Reshaping a minibinder's interface with LktB

The site on LktB, the leukotoxin translocation ATP-binding protein, mixes hydrophobic side chains with charged groups and exposed loop backbone. A binder must cover the greasy patches while compensating the polar groups for any water it displaces. Here an 80-residue minibinder meets that surface with two helices.

Target sequence: MSMKFIKEQPIIELSNIVVQFASRDGTLFNPKKFTAVNDVSLAIHAGETVGLVGQSGCGKSTLASVMIGLQKPTSGTVKFNGLEMKYGSAEARKYFGSQVSVIFQDPATALNPRMRVLDILKDPMDIHNILQPQEREKRVYDLLSRVGLPRSAALVEPTRLSGGQKQRVAIARALALNPKLIVADEPTSALDVSVRAQVLNLLADLKKELNLAMVFISHDLQTVHQVSDRIVVMNGGKIVEMGDASDVFERPTQEYTRTLIEAAPSLL

Starting binder: GQKEKLKLLEEMREFLLDFIDQSVALIEKMFDYFIEEIEKKGGKLTNKDLNYFSYEIWVAVYFIKKIFMDIKDYFVRKIQ

In silico complex, binder last:
Amino acid sequence: MSMKFIKEQPIIELSNIVVQFASRDGTLFNPKKFTAVNDVSLAIHAGETVGLVGQSGCGKSTLASVMIGLQKPTSGTVKFNGLEMKYGSAEARKYFGSQVSVIFQDPATALNPRMRVLDILKDPMDIHNILQPQEREKRVYDLLSRVGLPRSAALVEPTRLSGGQKQRVAIARALALNPKLIVADEPTSALDVSVRAQVLNLLADLKKELNLAMVFISHDLQTVHQVSDRIVVMNGGKIVEMGDASDVFERPTQEYTRTLIEAAPSLL
Amino acid sequence: GQKEKLKLLEEMREFLLDFIDQSVALIEKMFDYFIEEIEKKGGKLTNKDLNYFSYEIWVAVYFIKKIFMDIKDYFVRKIQ
């Protein structure tokens, strides 16, 4: 397969990332720390989907919060589009909010039920002053088209939409600012099985069409194998296995990874 | 055996409470950033500004909950 993942610098590069939380009862001579992320290095390129897997408690959510600029690492560096990510200023927060988008696990709770879809999709552009004001409504309809929703969806509140339609709106919102990176946090786990494949295919199509970098977070290695170019397996705050998705899924080197694969629904 | 498990349970409590303290600090900082941004625009607060800030708070709360549960699950596994 002739893949062109590396024709530019990484979109995001994590170098030796550590995230620790200190105990209240630590002392000068017996300091106590919980290490949520323990020396993680990972680079993600345009057009690449990296599946991030592990059991609950392995550090995936903490790592995701670092990637979106919410959690400052205790040590290590994050470079976004070649520039070191800055924390602790309104300017930095606004910049990374325009460059990194999140697709959340439950679309029903991610969308304000009192806003029309038109306003949900338009608001990020208004705040970030993206496009001329008169062009923003046209982009809303372009976004709806990209996610396979009719123009009439713009006029209703999310309560009128199915779960799958709500997730398509949430995906459209994630695209509104033309992000370089999308962090998709278990984006199909709250959906009916019949709808999951449709949303996964949509994400794959959008990644290819828009040349997006994507982190796909899941505990389900079957789903991750289906959508990812590479798989990264986390345990105990560390990356314990990483490689091409086929290699990790078909020829895992770690017992932990084999256990995650064997947790498939059809076990006897 | 049991003394070690009870010690781990006490550690879990301590780290969860410390994470809550850090989470409060994060939320406070988000309000400071938002107010600063509004003041740069002449101090006029619109409904669009409020809706977007509400969304940003929701994102923060989403990940705070996820990380809180991750800390809890880590300790539960160590105790089991």

All structures and effects on binding described here are computed, and none is measured. Each mutant is compared with the parent, meaning the best design so far.

The first binder mutation, Lys66Tyr in helix 2, is predicted to destabilize the complex. Lysine forms salt bridges with target Asp185 and Glu186 and a hydrogen bond with target Gln105. Tyrosine keeps the hydrogen bond but loses the bridges, which suggests that this acidic patch needs a positive partner. Lys66 stays.

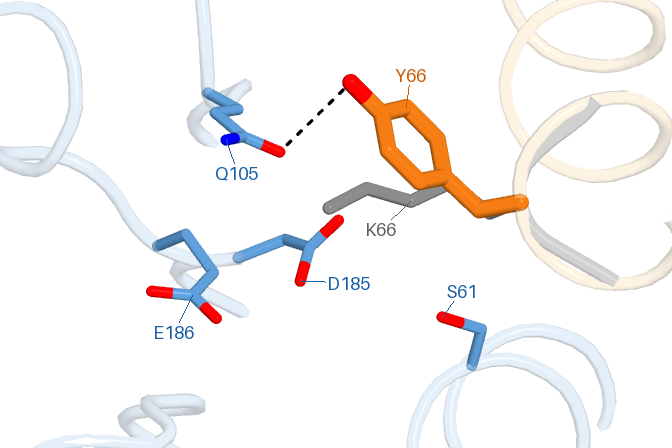
Lys66Tyr beside target Gln105, Asp185 and Glu186, with the old side chain gray, the new one orange and target residues blue. Each close-up shows one of several predicted models, with close polar atoms joined by dashes; the text follows the consensus of the predictions, so the two can differ.

Tyr33Asp/Tyr62His leaves predicted stability about the same. In helix 1, Asp33 trades tyrosine's contacts with target Gly88 and Ser89 for contact with Ala90 and a salt bridge to Arg93. In helix 2, His62 still meets target Phe104 and hydrogen-bonds to Asp185, but loses the bond to the Gln105 backbone. Binder Lys66 also loses its bridge to target Glu186. Gains and losses may cancel, and the parent is kept.

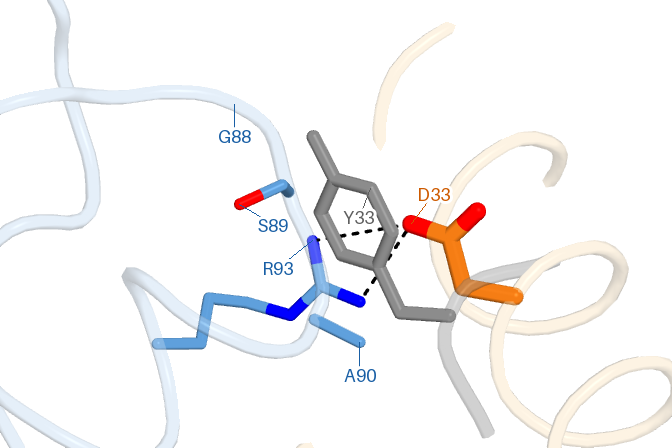
Tyr33Asp with target Gly88, Ser89, Ala90 and Arg93.

Trp58Ala, in helix 2, is predicted to stabilize the complex. Tryptophan lies against target Phe104, Thr109 and Ala110 and bonds to the Thr109 backbone, whereas alanine only grazes Thr109. However, binder Tyr55 now reaches target Ala110, binder Tyr62 reaches target Thr109, and binder Asp70 hydrogen-bonds to target Ser61. Removing the bulky ring may let its neighbors settle closer. This mutant becomes the parent.

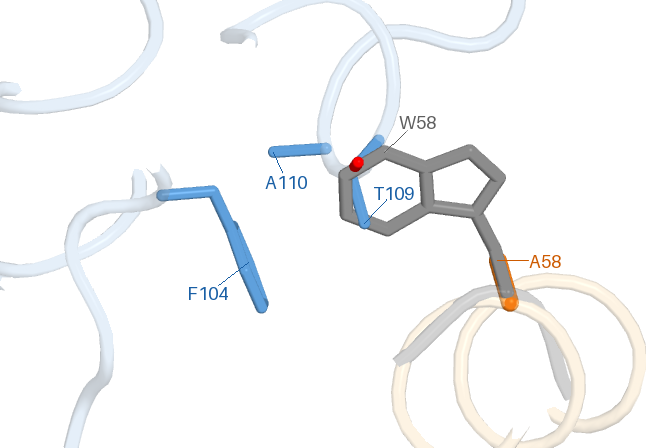
Trp58Ala with target Phe104, Thr109 and Ala110.

Asp18Gly, in helix 1, is predicted to stabilize the complex further and is carried forward. Aspartate rests on the target's Ala22 to Arg24 stretch and hydrogen-bonds to its backbone, while glycine makes little contact. Binder Glu14 gains a backbone-to-backbone hydrogen bond with target Arg24, and binder Glu37 meets target Ala90. Glycine usually costs helix stability, but here it may give the target loop room to approach.

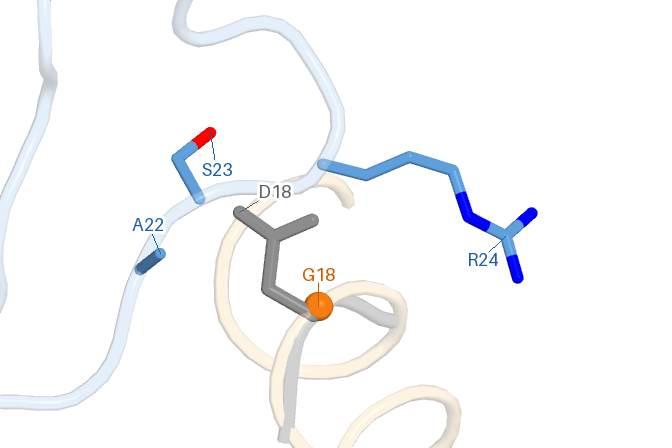
Asp18Gly with target Ala22, Ser23 and Arg24.

Reversing two helix 1 charges with Glu14Arg/Glu37Arg has little predicted effect. Arg14 keeps the backbone bond and removes a negative charge near target Asp25, but loses contact with that residue. Arg37 only brushes target Ala90 and Lys94, while binder Glu11 gains a salt bridge to target Lys32. Relieving an apparent repulsion brings no net benefit in this pair, so the parent stands.

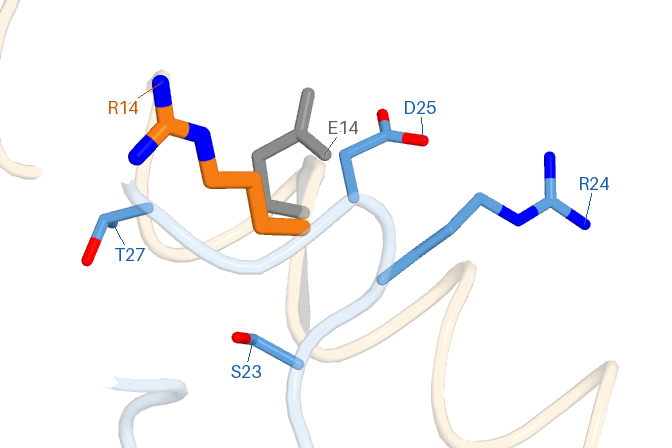
Glu14Arg with target Ser23, Arg24, Asp25 and Thr27.

Phe15Tyr/Tyr74Phe is also predicted to be neutral and is set aside. In helix 1, Tyr15 loses target Ala22 but still lies along Ser23, Lys32, Lys33 and Phe34. In helix 2, either ring at position 74 touches target Phe34. Adding one hydroxyl and removing another leaves the aromatic packing largely intact.

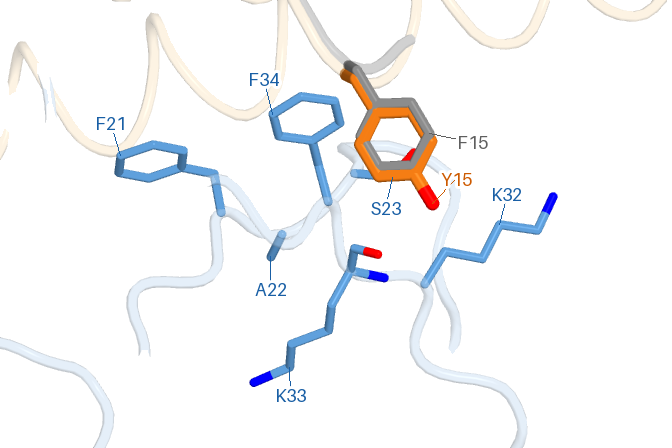
Phe15Tyr with target Ala22, Ser23, Lys32, Lys33 and Phe34.

For Phe15Arg/Tyr52Arg, the prediction is a destabilized complex. Arg15 gains a hydrogen bond to target Ser23 and a salt bridge to Asp25, but gives up packing against Ala22, Lys32 and Lys33. The backbone bond from binder Glu14 disappears too. In helix 2, Arg52 keeps contact with target Ile127 but puts a positive charge near Lys94, which tyrosine leans against. Lost packing, repulsion or both could be responsible, and neither mutation is kept.

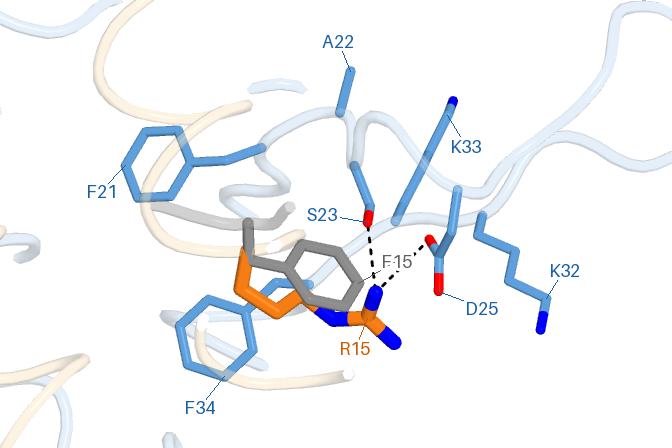
Phe15Arg with target Ser23, Asp25, Lys32, Lys33 and Phe34.

Phe15Ala/Phe63Leu is predicted to destabilize the complex as well. Ala15 retains only target Phe34. In helix 2, Leu63 still touches target Ser65 and Ile68 but no longer reaches Ala64, Leu70 or Val102. Binder Glu14 and Leu17 lose their hold on target Arg24, although binder Asp21 gains contact there. The smaller side chains probably leave surface unfilled, but their effects cannot be separated. Both phenylalanines remain.

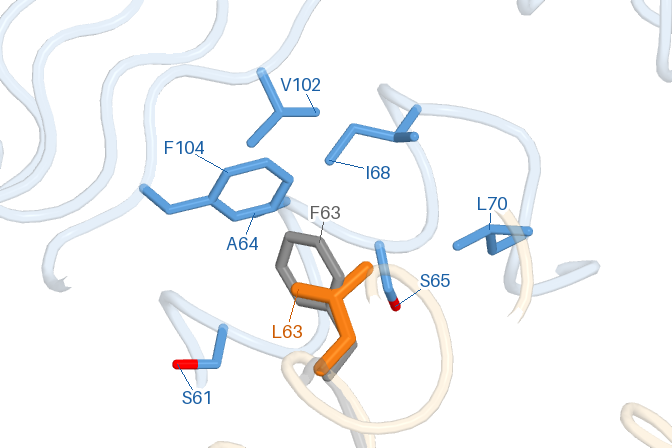
Phe63Leu with target Ala64, Ser65, Ile68, Leu70 and Val102.

With Phe15Gln alone, predicted stability hardly moves. Glutamine covers less of the target than phenylalanine, keeping Ser23 and Phe34, but adds a hydrogen bond to the Phe34 backbone. That bond may offset the lost packing, so a ring appears not to be essential here. The parent is unchanged.

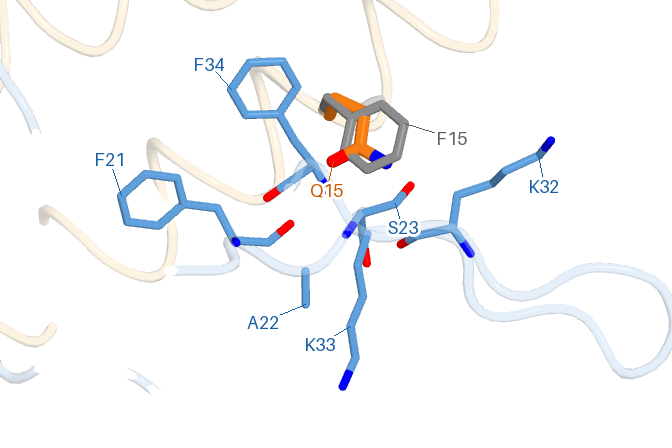
Phe15Gln with target Ser23, Lys32, Lys33 and Phe34.

The helix 2 pair Tyr55Asn/Arg77Thr makes no appreciable predicted difference and is not retained. Asn55 gives up packing against target Phe104, Ala110 and Arg173, but keeps a hydrogen bond to Arg173 and adds one to Asp123. Thr77 loses arginine's bond to the backbone of target Ser56. New contacts from binder Lys48 to target Asp126 and Ile127 may help balance the losses.

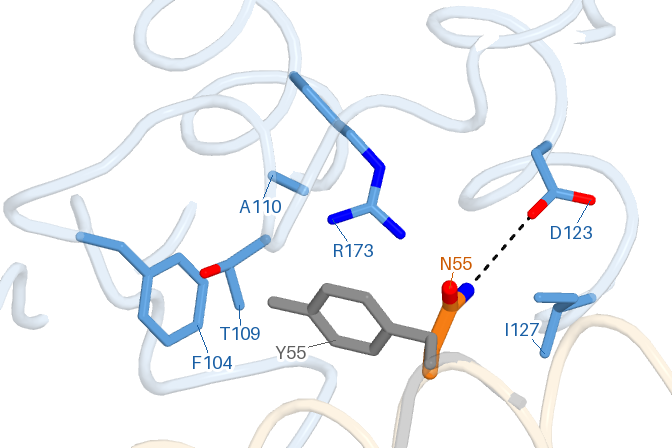
Tyr55Asn with target Phe104, Ala110, Asp123 and Arg173.

Glu14Gly is predicted neither to stabilize nor to destabilize the complex. The backbone bond to target Arg24 survives, since it needs no side chain. Glutamate's packing and like-charge approach to target Asp25 both vanish, and binder Arg13 forms a salt bridge with that aspartate. The parent keeps Glu14.

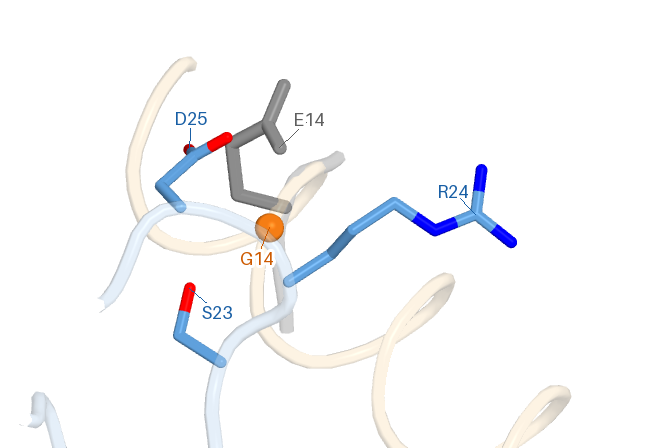
Glu14Gly with target Ser23, Arg24 and Asp25.

Tyr33Asp/Phe75Tyr is predicted to stabilize the complex and becomes the parent. Asp33 again exchanges target Gly88 for Ala90 and a salt bridge to Arg93, while binder Glu37 loses its contact with target Ala90. In helix 2, Tyr75 rests against target Phe34 as phenylalanine does. The salt bridge is a plausible contributor, but Tyr33Asp gives no net gain alongside Tyr62His in an earlier parent, and neither of the present mutations is tested alone.

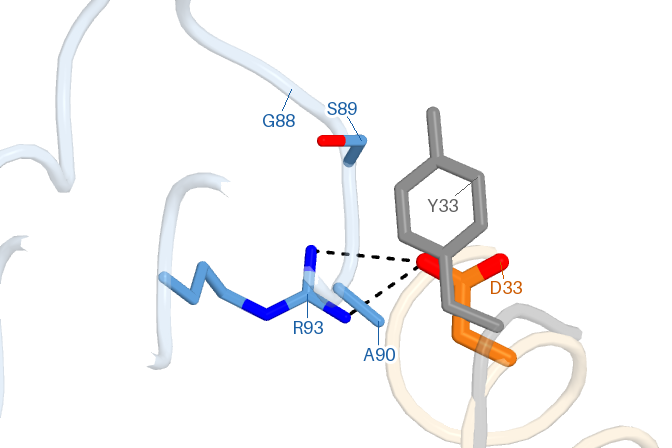
Tyr33Asp beside target Gly88, Ser89, Ala90 and Arg93.

Phe15His matches this new parent in predicted stability and is not adopted. Histidine loses target Ala22 but preserves contact with Ser23, Lys32, Lys33 and Phe34. Its smaller, more polar ring apparently covers enough of the same surface.

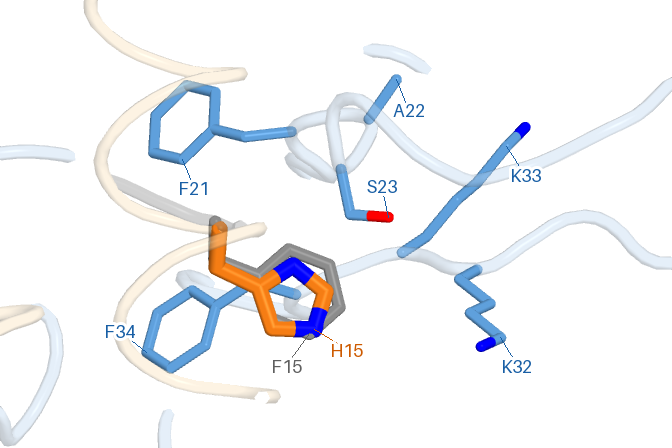
Phe15His with target Ala22, Ser23, Lys32, Lys33 and Phe34.

No real change is predicted for Asp49Asn in helix 2. Both side chains only skim target Ile127, so the charge probably matters little at this fringe position. Elsewhere, binder Met30 gains contact with target Arg93 and binder Asn51 loses target Met115. Asp49 stays.

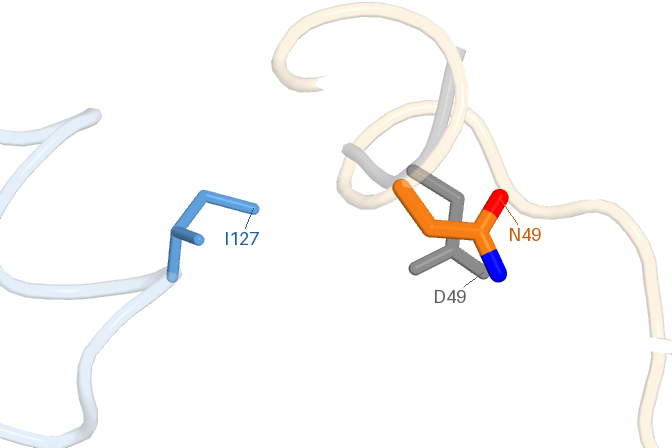
Asp49Asn with target Ile127.

The best design overall carries Asp18Gly/Tyr33Asp/Trp58Ala/Phe75Tyr. Its interface is modelled with confidence, and its complex is predicted to be far more stable than the starting one.

Final binder: GQKEKLKLLEEMREFLLGFIDQSVALIEKMFDDFIEEIEKKGGKLTNKDLNYFSYEIAVAVYFIKKIFMDIKDYYVRKIQ

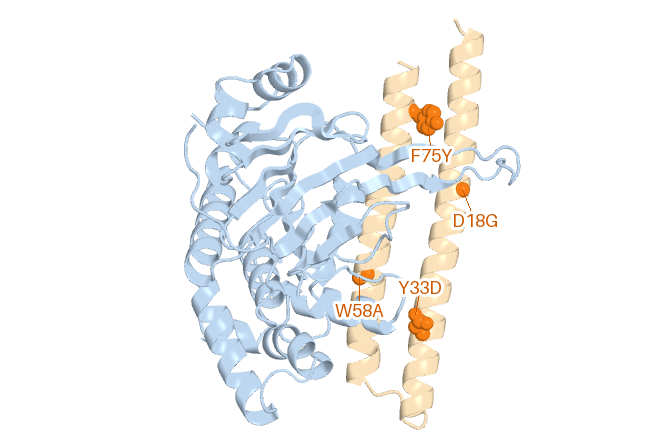
The final complex, with the target pale blue, the binder pale orange and side chains that differ from the start as orange spheres.

Against this target, the predictions favor a hydrophobic core with well-matched charges around it. Binder Phe63 covers the patch around target Ile68 and Leu70, while binder Tyr55, Val59 and Tyr62 surround target Phe104. Binder Phe15, Phe19, Ile67, Ile71 and the rings at 74 and 75 cover target Phe21 and Phe34 between them. Lysine suits position 66, facing target Asp185, and aspartate at 33, facing target Arg93, is favored together with Tyr75. Small residues are preferred at 18 and 58, even at the cost of direct contacts.

Position 15 accepts other rings or glutamine, and positions 14 and 49 tolerate losing their charge. The predictions argue against tyrosine at 66, against arginines at both 15 and 52, and against shrinking 15 and 63 together.